# An antibody Fv against a response regulatory domain

The antibody covered a patch of helices and adjoining loops on a response regulatory domain-containing protein from Phyllobacteriaceae, a surface that mixes exposed hydrophobic side chains with acidic and basic ones. All structures and effects on binding described here were computed predictions, and none was measured.

Target sequence: MTSRPAAKILVVEDEPLIRMDLVSSLEDMGFPVLAAANADEAVAILESDPAIMTVITDVDMPGTMDGLALTFVVRNRWPPCHLIVVSGHRRPNASDMAEGSRFIRKPLTTYDLHRTLAELDVGT

Starting Fv: VH: QVQLVQSGAEVQKPGASVKVSCKASGYTFTNYIINWVRQATGQGLEWMGWMNPNNGYTGYAQKFQGRVTLTRNTSISTAYMELTSLRSEDTAVYYCATIIDLDVSLESVKLYWGQGTLVTVSS VL: DIQLTQSPSSLSASVGDSVTITCRASQGISRYLAWYQQRPGKVPEVLIYAASYLLSGVPSRFSGSGSGTDFTLTISSLQPEDVATYYCQKVGGYSQTFGQGTRLEIK

A model of the two together, with the target as the first chain:
Amino acid sequence: MTSRPAAKILVVEDEPLIRMDLVSSLEDMGFPVLAAANADEAVAILESDPAIMTVITDVDMPGTMDGLALTFVVRNRWPPCHLIVVSGHRRPNASDMAEGSRFIRKPLTTYDLHRTLAELDVGT
Amino acid sequence: QVQLVQSGAEVQKPGASVKVSCKASGYTFTNYIINWVRQATGQGLEWMGWMNPNNGYTGYAQKFQGRVTLTRNTSISTAYMELTSLRSEDTAVYYCATIIDLDVSLESVKLYWGQGTLVTVSS
Amino acid sequence: DIQLTQSPSSLSASVGDSVTITCRASQGISRYLAWYQQRPGKVPEVLIYAASYLLSGVPSRFSGSGSGTDFTLTISSLQPEDVATYYCQKVGGYSQTFGQGTRLEIK
């Protein structure tokens, strides 16, 4: 059982069904979850809720903005907020991972989420 | 338009403390972190820490952990850096700085530095 | 904290030369790196953000590259006004340390 409150997570995903599935998976793990359809909405949510400590974002989001740029904004404005980056491309070499960041290659599974959150020491 | 205005020069004795202020204007203070950086005469730049004005969270460089405290007062848009147990090697110019990203775009990033505050530690 | 090691610590070159300064991080930092120029008697100024993004007003003879642990700043066609100390900095929250600096002089 949890001995402390779960960390609040923001999910950024433009596809509604994928977003709902991510939210449901994380809520089943016991996390409070907020969701955004795009990077601008994500920034607005982060500005209003200082309790968010993890952002899960799909960097392959078409037509909205550079997904790498969102990761810079989060890291610059909300340290020590963790980043979980989801991409359809092969993830970078492990030696290229920055402090507080992880990558998950698509397709995203509940196992990958659970393992990655544990690696970041989120939510125990 | 965006300005970071720091408090004036300080002279202190070894073992004392100093608190430098940094008043922000021209942007929403709580939306961006404040970094503190120092430079002794003829020396390199040293990062001291960051402070998130929205929630007060901080991260300190290991060298300054235990001696530096970064705080803010959001009602007057002011950040503070306090350094304790001063030594002569703490003589430096101290800067506050922020990075402002108007759009979520790496090309629109603007970096702003305060004018610097000279702190002199001498017997 | 992440350590950034610049190489060389100093260098001397002629006007028109191409020079390269390297920055190595003690662990992976993705592209979270900036390059600064500090001219004598002046405050530092940012040249390059996110390893390779040249900021507005910076001459195009400056360029940056790298990701992960190894980064470079290149100045093509060196000019007299490029006399300065150059610093790399890890950016993007967490530890944001500077490299020790590289002093550039004109022969």
């Amino acid at each position: 059982m949890t001995s402390r409150p779960a960390a609040k997570i923001l999910v950024v995903e433009d596809e509604p069904l994928i977003r709902m599935d991510l939210v449901s998976s994380l809520e089943d793990m016991g996390f409070p979850v907020l969701a955004a359809a795009n990077a601008d909405e994500a920034v607005a949510i982060l500005e209003s809720d200082p309790a968010i400590m993890t952002v899960i974002t799909d960097v392959d989001m078409p037509g909205t903005m550079d997904g790498l740029a969102l990761t810079f904004v989060v890291r610059n404005r909300w340290p020590p907020c963790h980043l979980i980056v989801v991409s359809g491309h092969r993830r970078p070499n492990a030696s290229d991972m920055a402090e507080g960041s992880r990558f998950i290659r698509k397709p995203l599974t509940t196992y990958d989420l659970h393992r990655t959150l544990a690696e970041l020491d989120v939510g125990t | 338009q965006v300005q970071l205005v720091q408090s004036g020069a300080e002279v202190q004795k070894p073992g004392a403390s100093v608190k430098v202020s940094c008043k922000a204007s021209g942007y929403t203070f709580t939306n961006y972190i404040i970094n503190w950086v120092r430079q002794a005469t003829g020396q390199g730049l040293e990062w001291m820490g960051w402070m998130n004005p929205n929630n007060g969270y901080t991260g300190y460089a290991q060298k300054f952990q235990g001696r530096v405290t970064l705080t803010r007062n959001t009602s007057i848009s002011t950040a503070y850096m306090e350094l304790t147990s001063l030594r002569s090697e703490d003589t430096a110019v101290y800067y506050c700085a922020t990075i402002i990203d108007l759009d979520v775009s790496l090309e629109s990033v603007k970096l702003y530095w305060g004018q610097g505050t000279l702190v002199t530690v001498s017997s | 904290d992440i350590q950034l090691t610049q190489s060389p610590s100093s260098l001397s070159a002629s006007v028109g030369d191409s020079v390269t300064i390297t920055c190595r991080a003690s662990q992976g930092i993705s592209r979270y790196l900036a390059w600064y120029q500090q001219r004598p008697g002046k405050v530092p100024e940012v040249l390059i953000y996110a390893a390779s993004y040249l900021l507005s007003g910076v001459p195009s003879r400056f360029s940056g590259s790298g990701s992960g642990t190894d980064f470079t700043l290149t100045i093509s066609s060196l000019q007299p006004e490029d006399v300065a100390t150059y610093y790399c900095q890890k950016v993007g929250g967490y530890s944001q340390t500077f490299g020790q600096g590289t002093r550039l002089e004109i022969k």

Residues are numbered sequentially along each chain, without a standard antibody scheme. Each candidate was made from, and compared with, the best design so far, called the parent sequence.

## Heavy-chain position 32 and the target's R77

As a result of heavy-chain Y32D + Y57V, predicted affinity decreased sharply. Y32, in CDR-H1, had rested against the target's R77, while Y57, in CDR-H2, had grazed target M53 and P80. An aspartate near an arginine might seem attractive, but both mutations removed an aromatic ring. The candidate could not be placed reliably on the target, so the responsibility of each remained unknown.

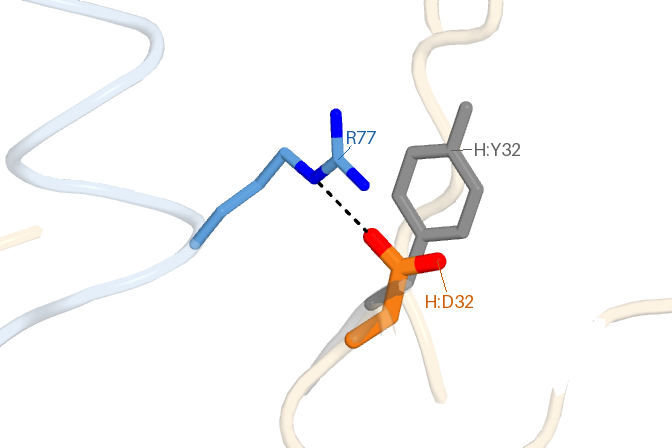
Heavy-chain Y32D beside target R77, with the old side chain in gray, the new one in orange and target residues in blue. Here and below, any dashes link polar atoms that lie close in one sampled model; the text follows the consensus of the predictions, so the two can differ.

The predicted binding verdict for heavy-chain Y32W was steady. Tryptophan lay against target R77 as tyrosine had, and nearby contacts were traded with no evident net benefit. Either ring apparently offered the arginine a suitable flat surface, and the parent sequence was kept.

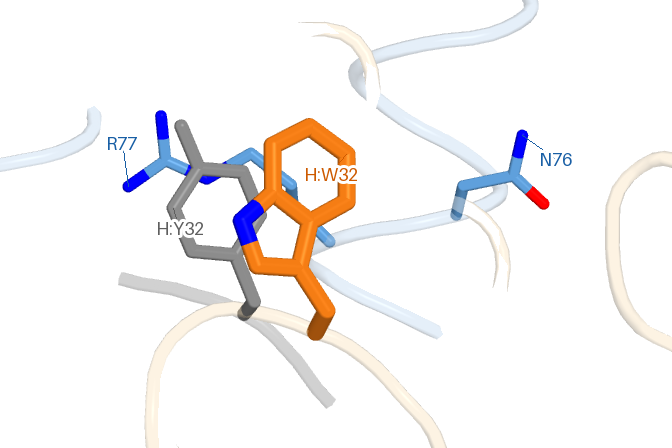
Heavy-chain Y32W with target N76 and R77.

## The CDR3 loops and the central helix

Incorporating heavy-chain V104L and light-chain S30M + G93Y reduced predicted affinity. In CDR-H3, residue 104 shifted from target A69 and L70 to A39, D40 and V73, while the CDR-L1 methionine met target D96. In CDR-L3, the tyrosine reached target C81, H82 and G100, but the backbone hydrogen bond from G93 to target R75 disappeared. Light-chain G92 and Y94 also lost their contacts with R75. The added bulk may have unseated this loop, although no mutation was tested separately.

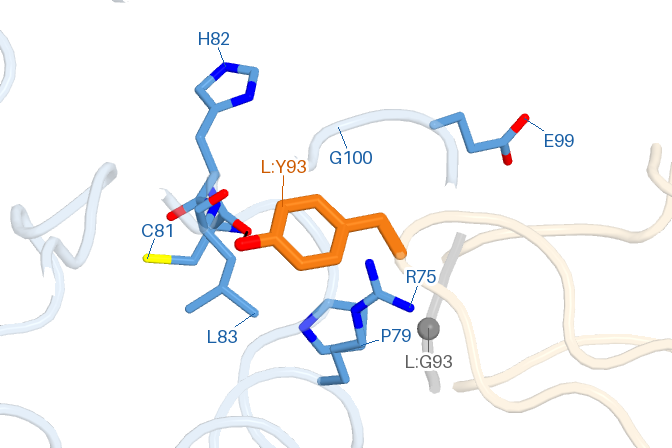
Light-chain G93Y among target R75, C81, H82, E99 and G100.

With heavy-chain I99Y + light-chain R31N, modelled affinity fell. Residue 99, in CDR-H3, only brushed target N76 before and after, and residue 31, in CDR-L1, stayed at the fringe of target F72. Elsewhere, hydrogen bonds from light-chain Y32 to target T71 and from light-chain G92 to target R75 were lost, suggesting an indirect cost.

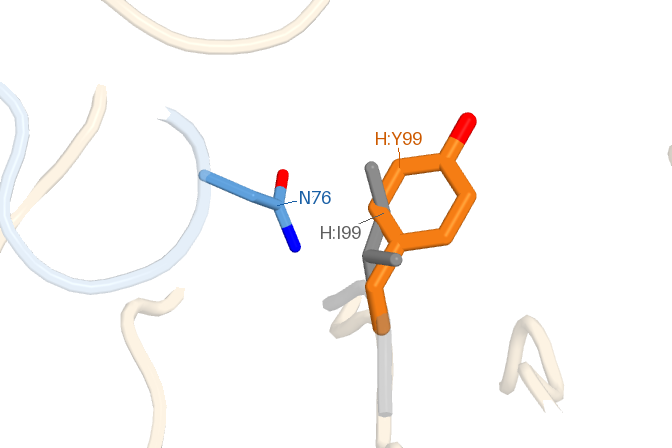
Heavy-chain I99Y next to target N76.

For heavy-chain V104Y, the computed verdict was little change. The larger side chain left target A69 and L70 for V43, while light-chain K90 lost its salt bridge to target E99. Gains and losses may have cancelled, and the mutation was not retained.

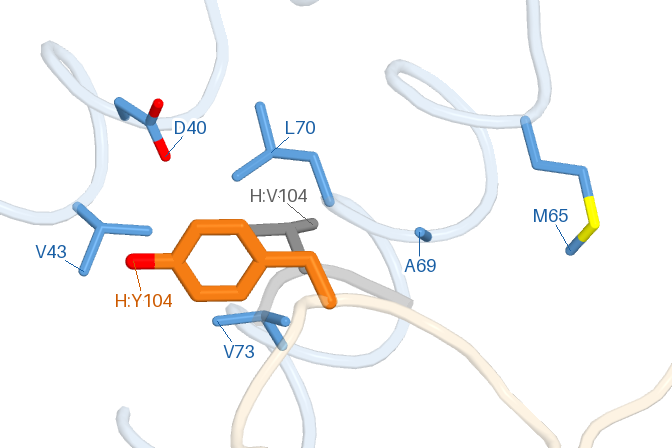
Heavy-chain V104Y near target V43, A69 and L70.

Introducing light-chain G92R greatly reduced predicted affinity, and no dependable bound arrangement emerged. The glycine backbone had hydrogen-bonded to target R75 and N76, a close approach that probably left little room for a side chain. Arginine would also have brought positive charge toward target R75, which already had light-chain K90 nearby.

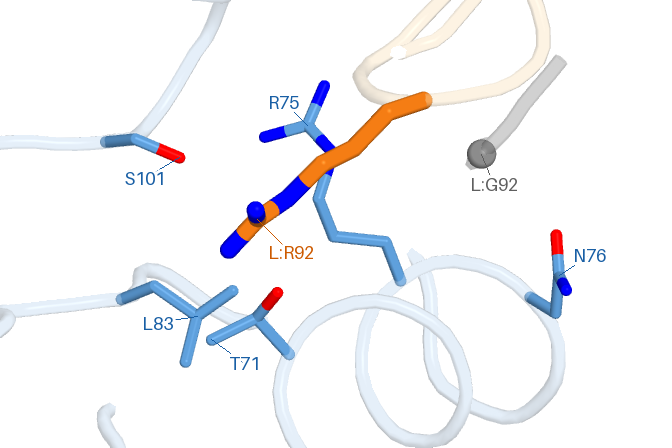
Light-chain G92R, laid onto the earlier design's pose, with target T71, R75 and N76.

## The helix end and the flanking surfaces

As a result of heavy-chain I33T, predicted affinity increased. This CDR-H1 isoleucine had lain against target N76, R77 and P79, where a helix gives way to a loop. Threonine preserved the P79 contact and added a hydrogen bond to the R77 backbone. Helix ends often expose backbone groups that lack partners, which plausibly explained the value of a small side chain with a hydroxyl.

Heavy-chain N31 lost its backbone bond to target R77, but heavy-chain Y32 gained a hydrogen bond to that residue and heavy-chain N52 gained one to the target's P79 backbone. This candidate became the parent sequence.

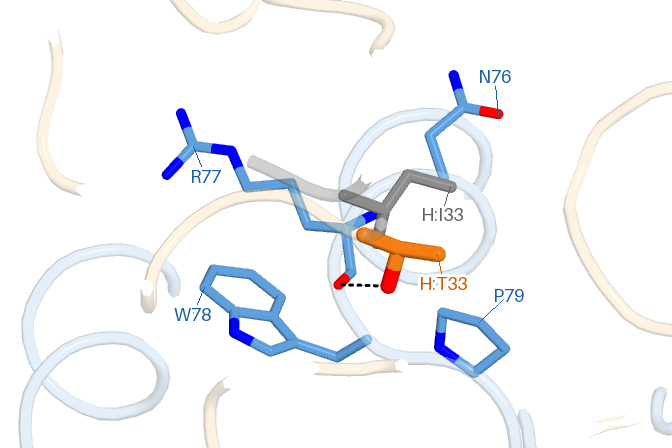
Heavy-chain I33T with target N76, R77, W78 and P79.

Binding was predicted to worsen with heavy-chain T33I + N52D + D101S. Each mutation removed a polar interaction: T33 with the target's R77 backbone, N52 with its P79 backbone, and the salt bridge between D101, in CDR-H3, and target R77. Isoleucine and a charged aspartate cannot donate side-chain hydrogen bonds, and serine lacks the charge for a salt bridge. The first mutation reversed a known gain, so the cost of the other two was uncertain.

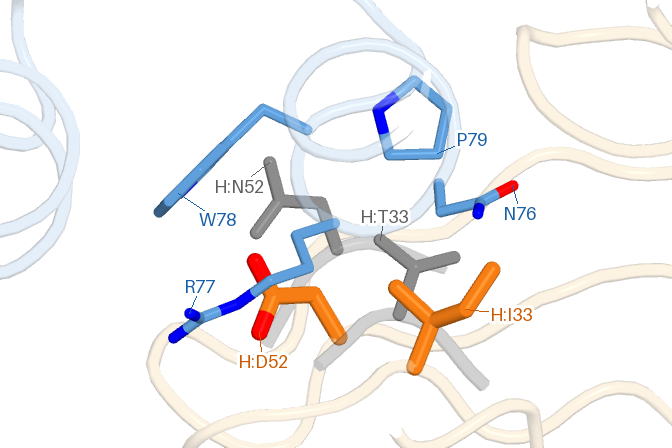
Heavy-chain T33I + N52D facing target N76, R77, W78 and P79.

Incorporating heavy-chain V104Y and light-chain S30G + S95L boosted predicted affinity, and all three were carried forward. Heavy-chain Y104 exchanged the valine's contacts with target A39, A69 and L70 for D40, V43 and M65, a mixed surface suited to a ring with a polar tip. Light-chain G30 formed a backbone hydrogen bond to target D96, which serine had only skirted. Light-chain residue 95, in CDR-L3, kept its backbone bond to target E99. Since V104Y alone had been neutral earlier, the gain may have come from its companions or from the changed context.

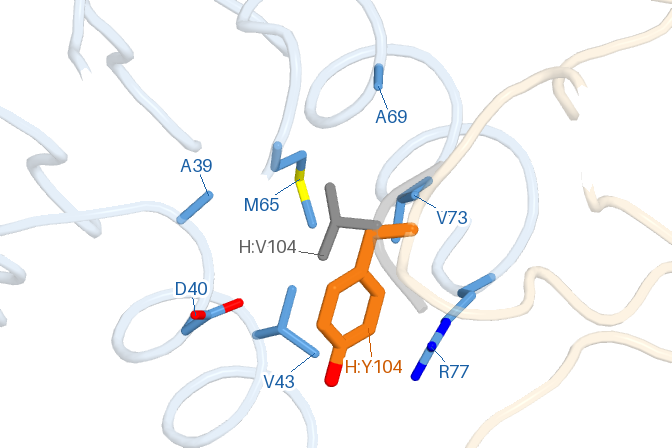
Heavy-chain V104Y with target A39, D40, V43, M65 and A69.

Heavy-chain T33Q and light-chain G30Y + Y53K caused a large drop in computed affinity. The longer glutamine bonded to the backbone of target N76 instead of R77. Light-chain Y30 touched target F72 but gave up the bond to D96, and K53, in CDR-L2, found no lasting partner where tyrosine had grazed target D66. Two short residues that favored backbone contacts had been enlarged together, a possible cause of the decline.

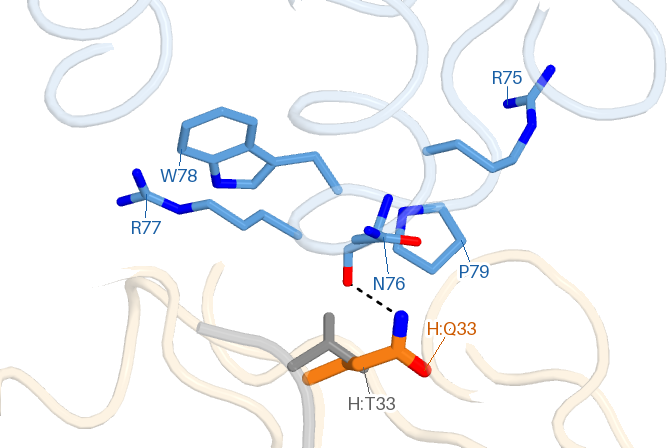
Heavy-chain T33Q beside target N76, R77 and P79.

## Around the target's F72 and R75

The predicted verdict on heavy-chain L106F was weaker binding. This CDR-H3 leucine had contacted both A69 and F72 on the target helix, whereas phenylalanine touched only F72. Hydrogen bonds from heavy-chain Y32 to target R77 and from light-chain G30 to target D96 also vanished. The rigid ring probably fitted less well and shifted the surrounding loops.

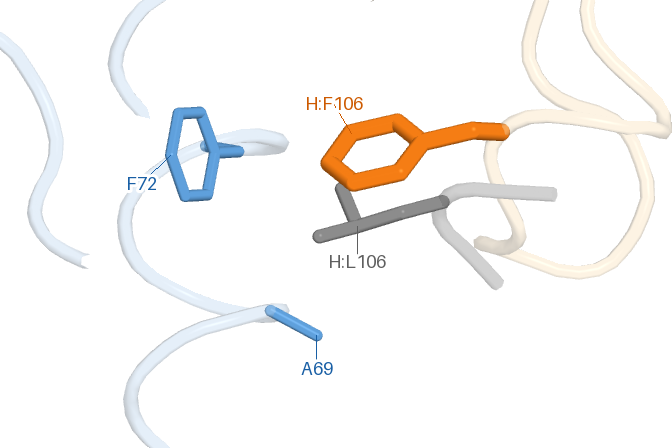
Heavy-chain L106F against target A69 and F72.

Incorporating heavy-chain T33I and light-chain G28P + R31L lowered expected affinity. The two CDR-L1 positions remained peripheral, with residue 28 near target M97 and A98 and residue 31 near F72. Isoleucine again forfeited the threonine's bond to the target's R77 backbone, and heavy-chain N31 lost its hold on target E47. The reversion could have accounted for the decline by itself.

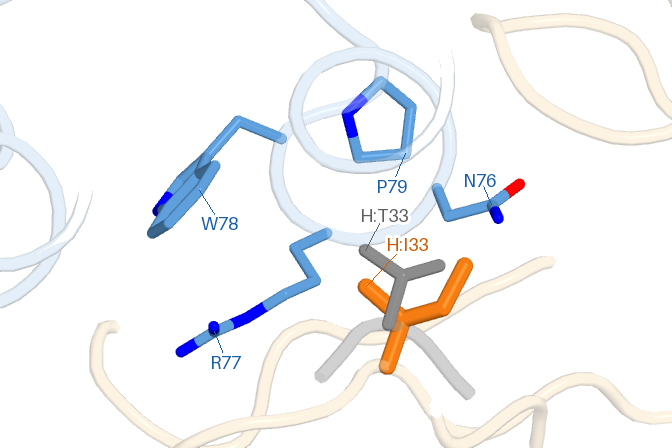
Heavy-chain T33I with target N76, R77, W78 and P79.

As a result of light-chain G30A + Y32F + G92R, predicted affinity fell steeply, leaving no trustworthy model of the complex. In the parent sequence, G30 had bonded to target D96, Y32 had covered target F72, R75 and A98, and G92 had bonded to target R75 and N76. Because G92R alone had been similarly disruptive, little could be concluded about the other two mutations.

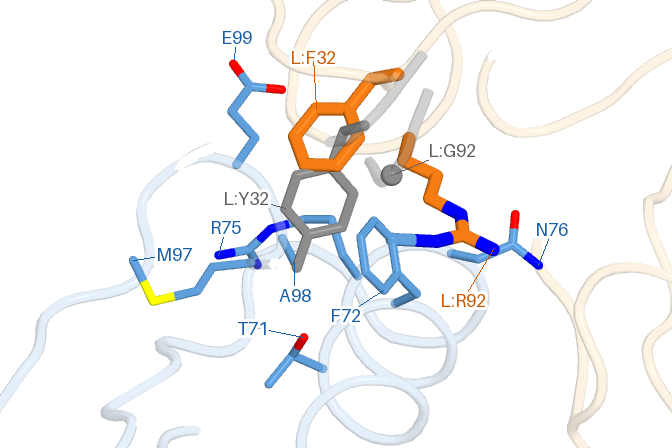
Light-chain Y32F + G92R near target F72, R75, N76 and A98.

The computed binding verdict for heavy-chain Y32F + light-chain Y32E was an improvement, and both entered the parent sequence. The heavy-chain phenylalanine still lay against target R77, though without the tyrosine's hydrogen bond. The light-chain glutamate kept contact with target F72 and A98 and formed a salt bridge to R75. Supplying a negative partner for an arginine that sat close to light-chain K90 was the likeliest benefit, but the mutations were not separated. Light-chain G30 also moved its backbone bond from target D96 to M97.

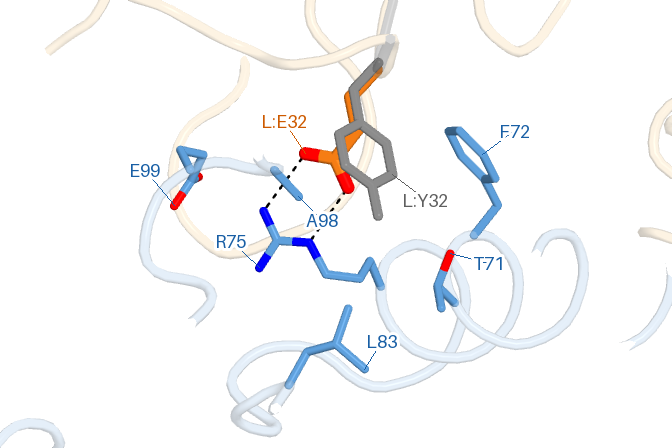
Light-chain Y32E with target F72, R75 and A98.

## CDR-L3 and the target's E99

Incorporating light-chain L95S left predicted affinity essentially unaltered, so leucine stayed. Serine lost the side-chain contact with target E99 but preserved the backbone hydrogen bond. That bond appeared to matter more than the side chain, suggesting that S95L had contributed little to the earlier gain.

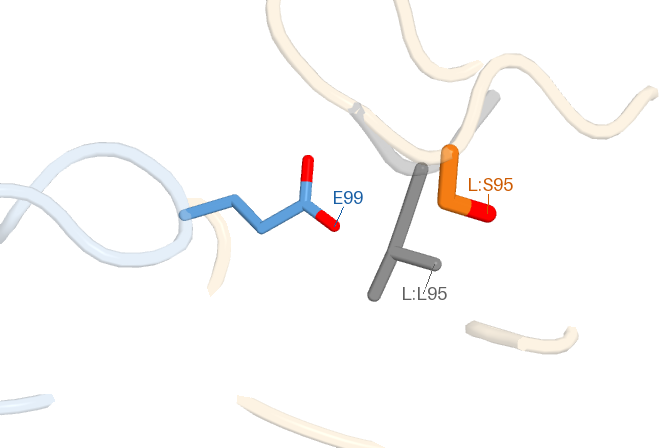
Light-chain L95S beside target E99.

With heavy-chain L106V and light-chain G93W + L95F, modelled affinity decreased greatly. Valine still touched target F72. Tryptophan kept the backbone bond to target R75 and added contacts with P80, C81, E99 and G100, while phenylalanine met E99 without the former backbone bond. Light-chain R31 and E32 lost contact with target F72, and heavy-chain I99 lost its bond to target N76. Crowding in CDR-L3 may have displaced these partners, but the contacts did not identify a single cause.

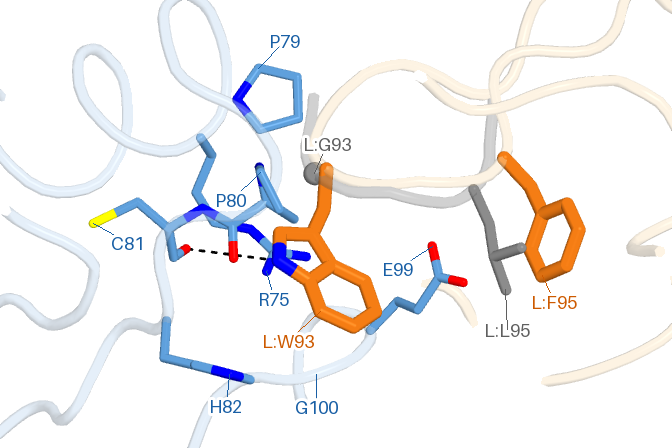
Light-chain G93W + L95F with target R75, P80, C81, E99 and G100.

## The assembled interface

The best design carried heavy-chain Y32F + I33T + V104Y and light-chain S30G + Y32E + S95L. It was predicted to bind far better than the starting Fv, with a confidently modelled interface.

Final Fv: VH: QVQLVQSGAEVQKPGASVKVSCKASGYTFTNFTINWVRQATGQGLEWMGWMNPNNGYTGYAQKFQGRVTLTRNTSISTAYMELTSLRSEDTAVYYCATIIDLDYSLESVKLYWGQGTLVTVSS VL: DIQLTQSPSSLSASVGDSVTITCRASQGIGRELAWYQQRPGKVPEVLIYAASYLLSGVPSRFSGSGSGTDFTLTISSLQPEDVATYYCQKVGGYLQTFGQGTRLEIK

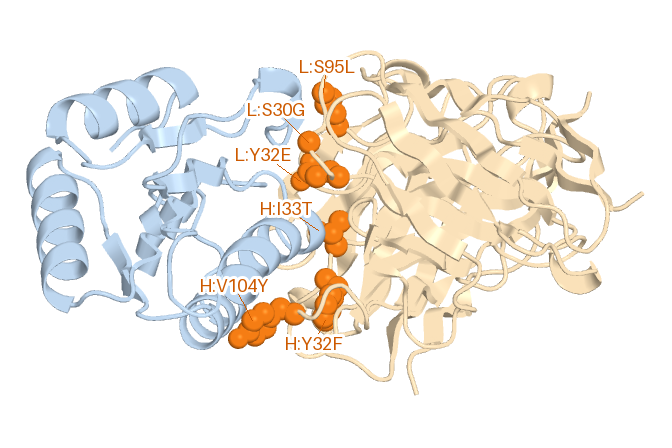
The whole final complex, with the target in pale blue, the binder in pale orange and side chains that differ from the start as orange spheres.

The predictions favored an acidic partner for each central target arginine: light-chain E32 for R75 and heavy-chain D101 for R77, the latter accompanied by an aromatic ring at heavy-chain position 32. At the helix end and the following loop, they favored short hydrogen-bond donors. Heavy-chain T33 had the clearest support, as the only gain from a lone mutation, and heavy-chain N52 bonded alongside it.

On the hydrophobic surface, leucine was preferred to phenylalanine at heavy-chain position 106, against target F72. Tyrosine at heavy-chain position 104 fitted around target D40 and V43, although it brought no predicted gain alone.

The light chain approached target R75 and the M97 to E99 loop largely through its backbone. The predictions favored glycine at its positions 30, 92 and 93, and accepted either serine or leucine at 95. They argued against arginine at light-chain position 92 and, less conclusively, against bulky residues at 30 and 93, where new side-chain contacts came with the loss of existing interactions.